# Replacements in a minibinder against an SCP2 domain protein

The target is an SCP2 sterol-binding domain-containing protein from an Actinomycetota bacterium.

Target sequence: MAKKYDKADRPDMSPEEMYELATNVFLKTVEDKELAQKLQKSNLILRFVYHDEERWGPDVKPELTIDCSKDPIEITTGPCDIKPMITMTMEAFTAHLFWMKELNLMAAITRGQIKAKGPIPKAMRLLPLLKPLYANYRVVLKDMGRDDLLSFPPQ

Starting minibinder: MRRPRLGRVVGRDPAFEIEIVALRDDPDSPPRFSVTIRASPGLSAAARARLSRLLRAAIRLMMRRARRQ

This is the structural model for those sequences.
């Protein structure tokens, strides 16, 4: 599968849309009771930080915190004063590629596309449990009317 | 330090709660706003639709307040 594309052709996305997209993907994913229980056993507090300096400027960085120590799991979108155990920081389009299954997480961390802080082996052990995220991402994009993102990059 | 947290529930359902939270970094700075969601697994389609609508509105309010600094 060839994934050739011009970065300038990336579909546009506002910070508000990024907040909505990321939050809904995780909400839909934790609705699975068995998965939520496994996440809660981990007791992890995860943060995801997204940036797009070209399109949003240097000061707009949507962030999402998932507190698996709570019942139900607590998701905070926006600034959060809970201290995360694991933080993942990436360009918004890197997140898109990851959830479209165009990136390997560990390779992206090694190349510096994803900046990861905290006990990474612990986070990696949870990743197989989050397999439904790939399908949920596509569902949320469709619900938001973002068929342009669903078809990017072109096949 | 500890940031004072003030929350206002903007949506409540037997299966979910959605709250706008104000964080004040210091008394001389305007607060920053965020949205916190607690949702039980297995939401009905109707409850999910309500949560989705409330979330969109809450995010837009959060972002509008952040820009008004």
């Amino acid at each position: 599968m060839a994934k050739k594309y011009d970065k300038a052709d990336r579909p546009d996305m506002s910070p508000e849309e990024m907040y909505e997209l990321a939050t809904n993907v995780f909400l839909k994913t934790v609705e699975d009771k068995e998965l939520a229980q496994k996440l809660q056993k981990s007791n992890l507090i995860l943060r995801f930080v997204y940036h797009d300096e070209e399109r949003w400027g240097p000061d707009v960085k949507p962030e999402l915190t998932i507190d698996c120590s709570k019942d139900p799991i607590e998701i905070t979108t926006g600034p959060c004063d809970i201290k995360p155990m694991i933080t993942m920081t990436m360009e918004a389009f890197t997140a898109h590629l990851f959830w479209m299954k165009e990136l390997n997480l560990m390779a992206a961390i090694t190349r510096g596309q994803i900046k990861a802080k905290g006990p990474i082996p612990k986070a990696m052990r949870l990743l197989p449990l989050l397999k439904p995220l790939y399908a949920n991402y596509r569902v949320v994009l469709k619900d938001m009317g973002r068929d342009d993102l669903l078809s990017f990059p072109p096949q | 330090m500890r940031r004072p947290r003030l929350g206002r529930v903007v949506g409540r359902d037997p299966a979910f709660e959605i709250e706008i939270v104000a964080l004040r970094d210091d008394p001389d700075s305007p607060p920053r706003f965020s949205v916190t969601i607690r949702a039980s697994p297995g939401l009905s389609a109707a409850a999910r639709a309500r949560l989705s609508r409330l979330l969109r509105a809450a995010i837009r309010l959060m972002m509008r307040r952040a820009r008004r600094q």

All structures and effects described here are computed predictions, with no laboratory measurement behind them.

## P41D/M63L

Binder P41, in a loop, rests against target E31 and K33, while M63, on the binder's helix, lies over target E16 and Y19. When introduced into this binder, P41D/M63L is predicted to impair binding severely. L63 keeps methionine's partners and adds target P15, but D41 hardly engages the target. An acid near E31 may be unwelcome, though either replacement could be responsible. The starting design remains the current lead.

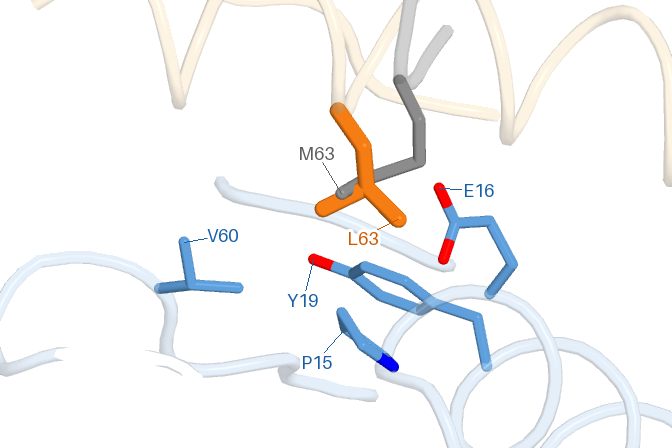
M63L beside target P15, E16, Y19 and V60, with the old side chain gray, the new one orange and target residues blue. Only one of the repeated predictions is pictured each time, with dashes for its possible hydrogen bonds; the text follows the consensus of the predictions, so the two can differ.

## L51F/R60K/M63I

Along the binder's helix, L51 meets target L27, R60 grazes E20, and M63 covers E16 and Y19. The mutant is predicted to fall far short of the current lead. F51 still meets L27, I63 adds P15, and K60 leaves the interface. Binder I37 loses L27, so the larger ring may be crowding its neighbours.

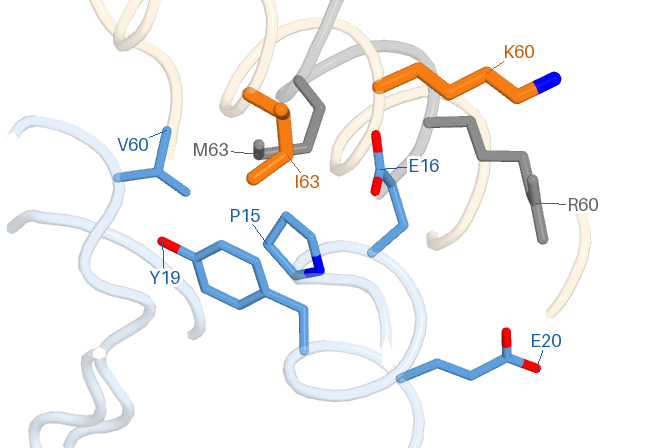
M63I and R60K with target P15, E16, Y19, E20 and V60.

## R32E/L51F

Binder R32 leans on target P79, and L51 on target L27. Introducing R32E/L51F sharply lowers predicted binding. Both new residues keep those partners, but binder T36 loses its hydrogen bond to target T76. Phenylalanine 51 is common to this mutant and the last, which makes it a suspect without excluding the charge reversal.

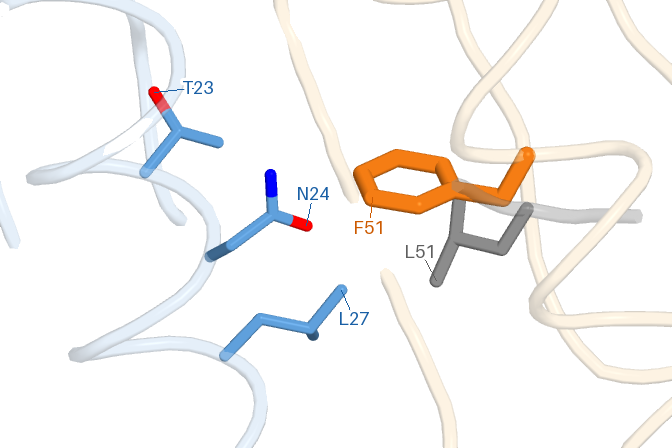
L51F with target T23, N24 and L27.

## F33I/S34G

On the binder's pairing strand, F33 only brushes target P79, while S34 contacts G78 and P79 and hydrogen-bonds to the P79 backbone. Where F33I/S34G is made, predicted affinity climbs, and this mutant becomes the current lead. Both new residues touch the target only lightly, and binder P41 gains target A36. These contacts hardly explain the gain; perhaps smaller side chains let the strand settle more comfortably.

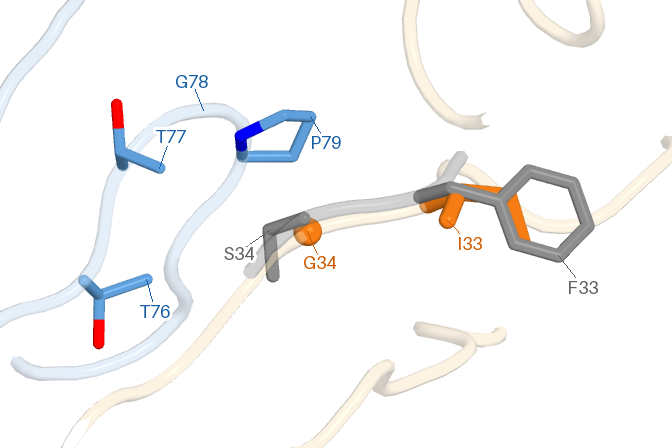
S34G and F33I with target T76, T77, G78 and P79.

## L43Q/R48Q

Binder L43 skims target L27, V30 and E31. R48 lies against L27, K28 and E31, forming a salt bridge with E31 despite the nearby positive charge of K28. The L43Q/R48Q replacements spare predicted affinity, and the current lead stands. Both glutamines contact E31, with Q43 adding a backbone hydrogen bond. The salt bridge appears dispensable, perhaps because repulsion from K28 disappears with it.

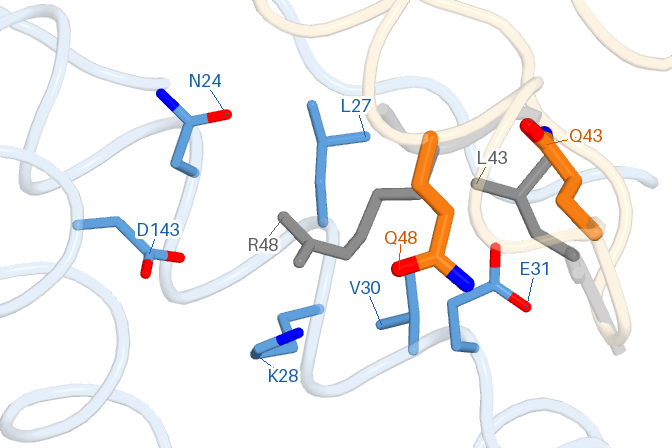
R48Q and L43Q with target N24, L27, K28, V30, E31 and D143.

## A45R/R48K

Binder A45 sits at the fringe of target E31, the salt-bridge partner of R48. In this binder, A45R/R48K has essentially no predicted effect on binding and is not kept. K48 preserves the bridge, while R45 finds no lasting partner, so its added charge probably contributes little.

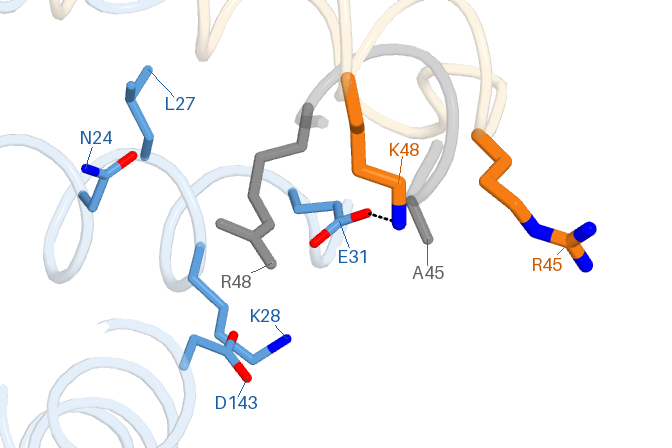
R48K and A45R with target N24, L27, K28, E31 and D143.

## S44P/L51M/L55V

Binder S44 brushes target E31, while L51 and L55 contact target L27 and T23, respectively. The mutant is predicted to perform like the current lead, which stays. P44 makes no lasting contact, and M51 and V55 only graze the leucines' partners. Close packing at these helix positions seems unnecessary.

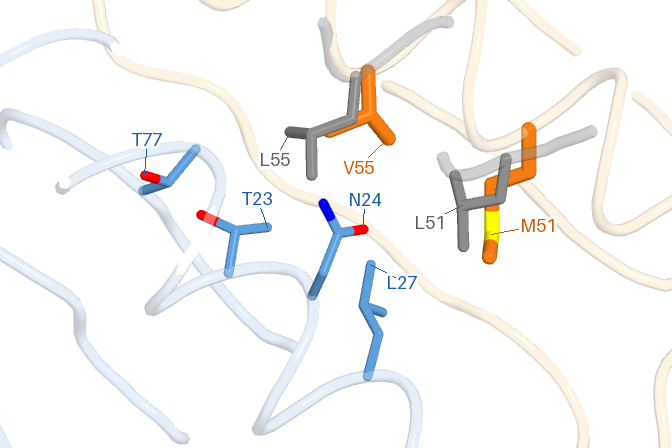
L55V and L51M with target T23, N24, L27 and T77.

## A45Y/L51F/M63L

Binder A45 borders target E31, L51 meets L27, and M63 covers E16 and Y19. Introducing these replacements lowers predicted binding greatly. Y45 stays clear of the target, F51 retains L27, and L63 adds P15. Both L51F and M63L have appeared in earlier steep losses, so the blame cannot be divided.

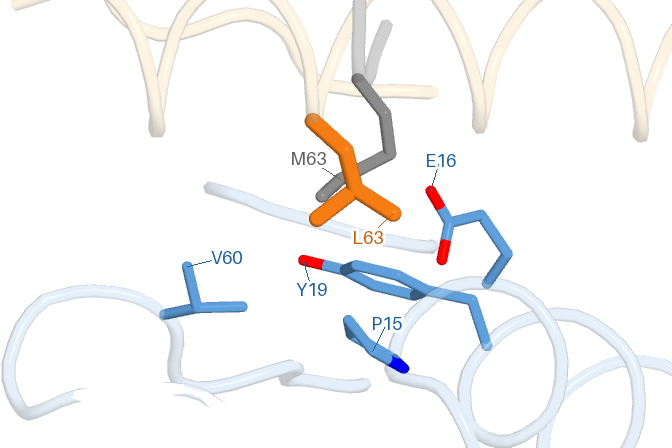
M63L with target P15, E16, Y19 and V60.

## L23D/A45G/M63V

Binder L23, on the neighbouring strand, contacts target P79 and C80; A45 borders E31, and M63 lies over E16 and Y19. With L23D/A45G/M63V, predicted affinity plunges. D23 and G45 are out of contact, while V63 adds P15. Losing the leucine's nonpolar contact is a plausible cost. Every branched substitute for M63 has also accompanied a large loss, which may mean this site prefers a flexible, unbranched chain.

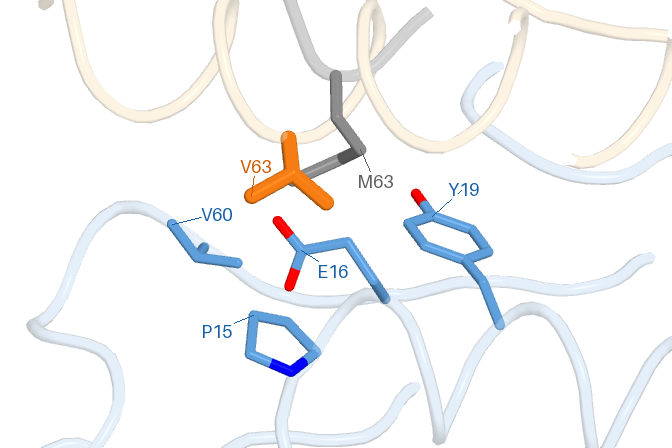
M63V with target P15, E16, Y19 and V60.

## R38L/R56N

Binder R38 forms a salt bridge with target E74, and R56 forms one with target E20. The double replacement compromises predicted affinity. L38 lies against P72 and E74, and N56 touches E20 and hydrogen-bonds to N24. Binder R60 takes over the pairing with E20, but nothing replaces the bridge to E74, which may be the costlier loss.

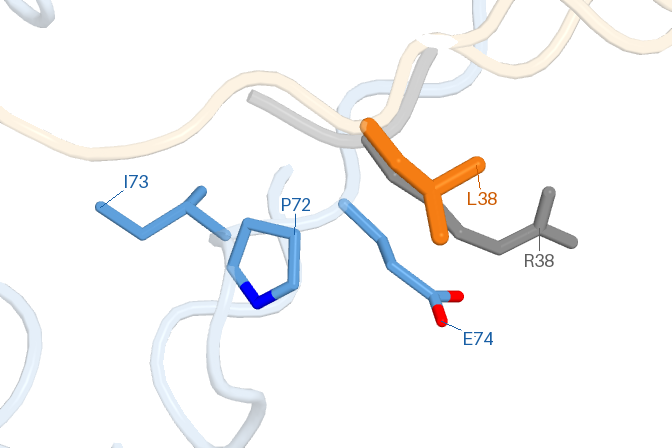
R38L with target P72, I73 and E74.

## T36V/R48P

Binder T36 contacts target E74 and hydrogen-bonds to T76, while R48 spans target L27, K28 and E31. Placed in this binder, T36V/R48P is predicted to impair binding. V36 touches E74 and T76 but lacks a hydroxyl for the hydrogen bond, and P48 leaves the interface. Since glutamine and lysine were tolerated at 48, any harm there probably reflects lost reach or a helix distorted by proline.

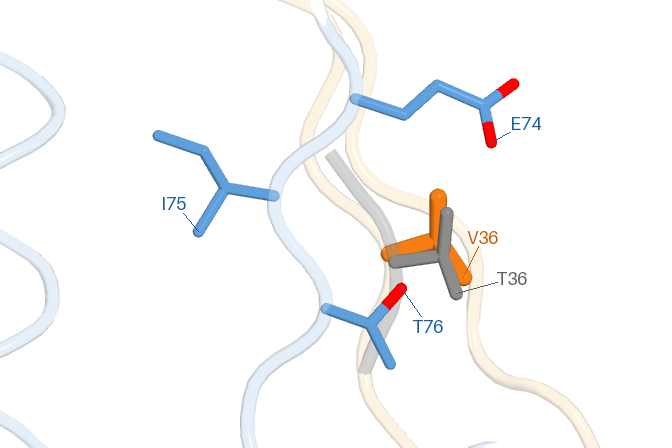
T36V with target E74, I75 and T76.

## G34R/V35T

Binder G34 lightly touches target T77 and P79, and V35 lies against T77, pairing with it backbone to backbone. The mutant is predicted to underperform the current lead badly. T35 keeps the pairing but loses the packing. R34 reaches T76 and C80, while binder L23 loses P79 and C80, suggesting that arginine's bulk displaces a useful contact.

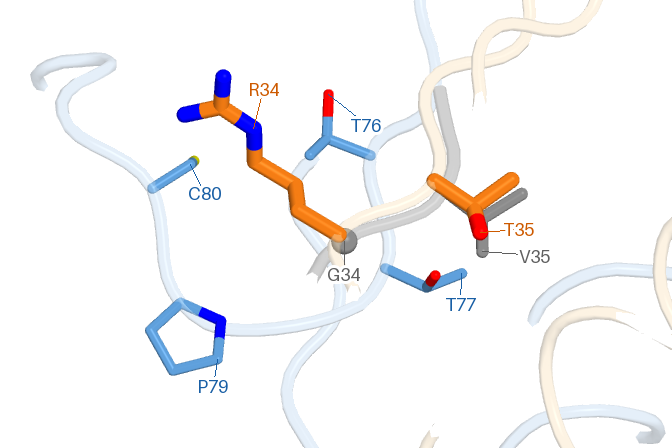
V35T and G34R with target T76, T77, P79 and C80.

## R3Y/A45P/L51A

Binder R3 has no regular target partner, A45 grazes target E31, and L51 contacts target L27. Introducing R3Y/A45P/L51A raises predicted binding, making this mutant the current lead. Y3 remains outside the interface, P45 settles against E31, and A51 hardly reaches L27, while binder I37 gains target I75. Proline may steady the start of the helix and alanine may relieve crowding, but neither is tested alone.

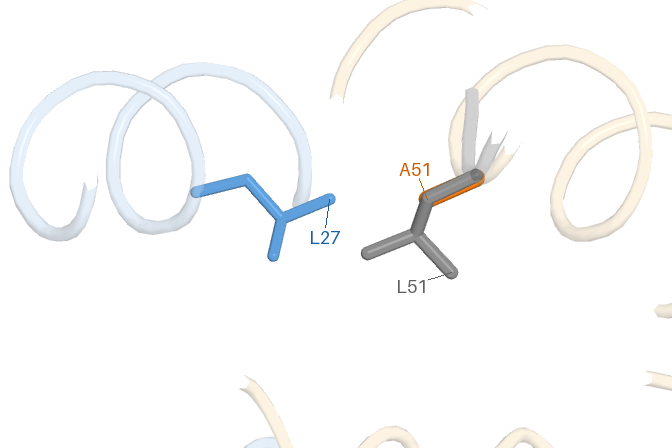
L51A with target L27.

## L23E/V35A

Binder L23 now contacts target P79, C80 and D81, and V35 pairs with target T77. With L23E/V35A, predicted affinity slips. A35 keeps the backbone hydrogen bonds, but E23 gives up the leucine's packing and brings a negative charge close to D81. Together with L23D, this suggests that acids are a poor fit here, although the smaller residue at 35 may contribute.

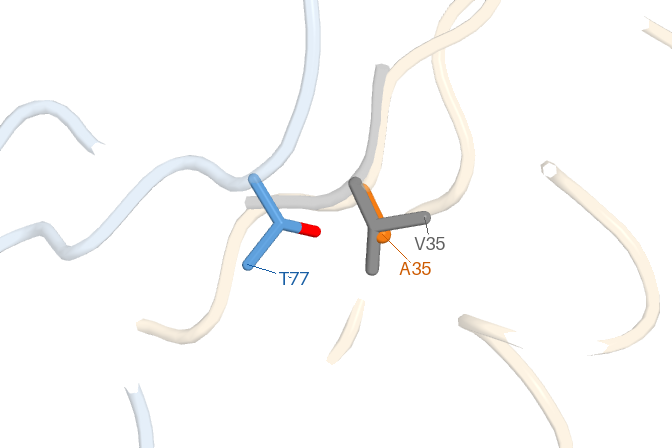
V35A with target T77.

## I33L/L43F/S52L

Binder I33 skims target P79, L43 contacts L27 and V30, and S52 hydrogen-bonds to N24. These replacements spare predicted affinity and are not carried forward. L33 behaves like isoleucine, F43 extends to E31, and L52 rests against N24. Binder A39 loses its backbone pairing with target I73, so gains and losses may cancel.

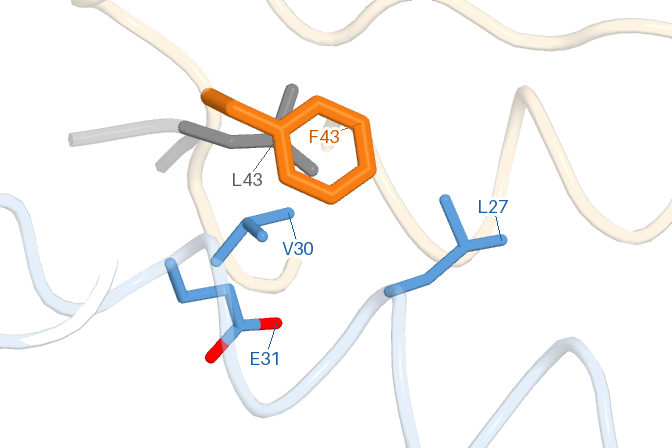
L43F with target L27, V30 and E31.

## M1P/P41R

Binder M1 has no lasting target contact, while P41 sits against target K33, A36 and Q37. Added to this binder, M1P/P41R has no appreciable predicted effect on binding, and the current lead stays. P1 touches D81, and R41 keeps proline's partners while adding a hydrogen bond to Q40 and a salt bridge with D71. Such polar contacts may barely repay the cost of desolvating and ordering an arginine.

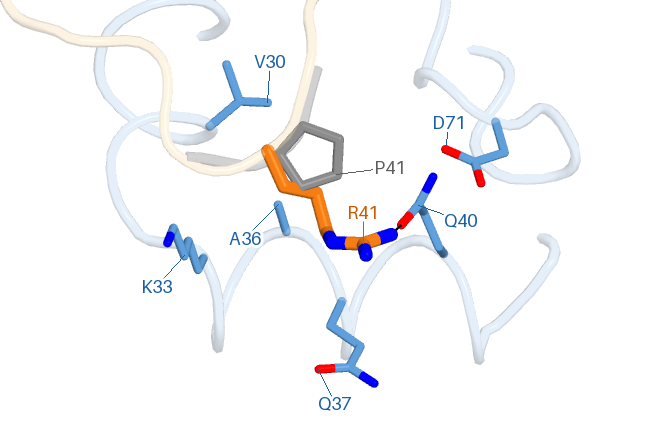
P41R with target V30, K33, A36, Q37, Q40 and D71.

## V35L/R38Q/M62Y

Binder V35 pairs with target T77, R38 forms its salt bridge with E74, and M62 nestles among Y19, T77 and G78. The mutant is predicted to trail the current lead by a wide margin. L35 keeps the backbone pairing, Q38 trades the bridge for a hydrogen bond, and Y62 retains only Y19. The lost charge pair and a poorly fitting ring are both plausible causes.

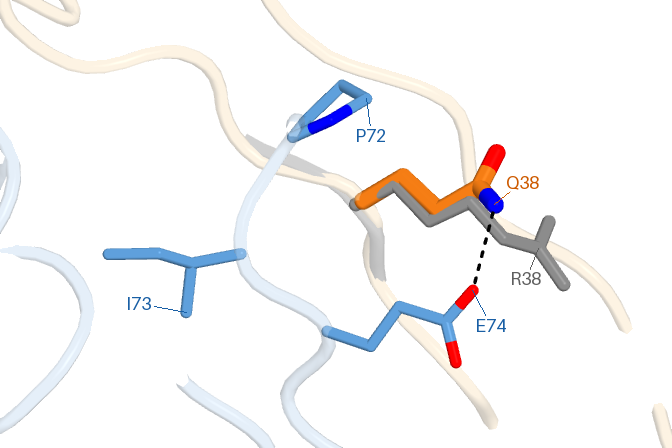
R38Q with target P72, I73 and E74.

## R2E/L43M/L55T

Binder R2 is outside the interface, L43 contacts target L27 and V30, and L55 grazes T23 and L27. Introducing R2E/L43M/L55T leaves predicted binding intact, and the current lead is retained. E2 finds no partner, M43 touches the target only lightly, and T55 meets T23. Positions 43 and 55 again appear permissive.

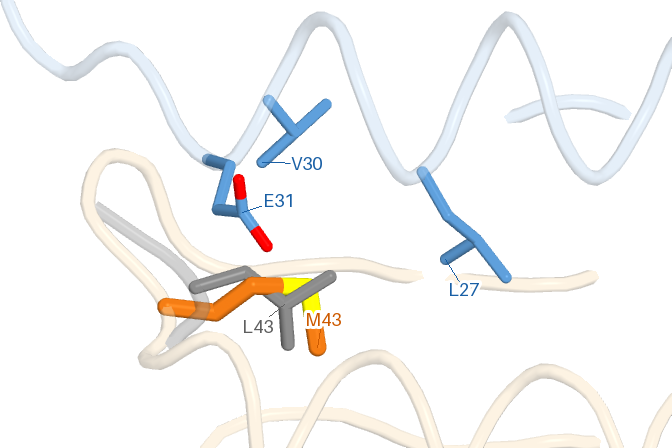
L43M with target L27, V30 and E31.

## The resulting design

The best design overall carries R3Y/F33I/S34G/A45P/L51A. It is predicted to bind better than the starting minibinder, with a confidently modelled interface.

Final sequence: MRYPRLGRVVGRDPAFEIEIVALRDDPDSPPRIGVTIRASPGLSPAARARASRLLRAAIRLMMRRARRQ

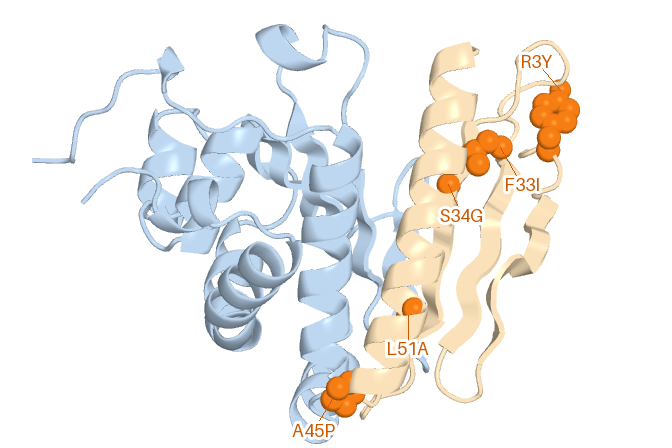
The final complex, with the target pale blue, the binder pale orange and side chains that differ from the start as orange spheres.

## What this target wants from a binder

The predictions favor a strand that pairs with the target's I73–T77 edge through binder V35, I37 and A39, beside a helix that follows the target's E16–E31 face. Side-chain preferences are inferences, since every mutant combines replacements.

On the strands, the favored pattern is a small residue at binder position 34, valine at 35, a hydroxyl at 36 for target T76, nonpolar I37 against L27 and I75, and a positive charge at 38 for E74. Position 23 favors a nonpolar side chain against target P79 and C80.

On the helix, binder I59, M62 and M63 cover target Y19, with methionine favored at both 62 and 63. R56 and R60 complement target E20, and R67 complements E16. Proline at 45 and alanine at 51 belong to the best combination, while 43 and 55 tolerate variety and 48 accepts arginine, lysine or glutamine.

The predictions argue against acids at binder positions 23 and 41, bulk at 34, phenylalanine at 51, proline at 48, tyrosine at 62 and branched residues at 63. Extra contacts alone are a poor guide, since both predicted gains come with a smaller side chain that touches the target less.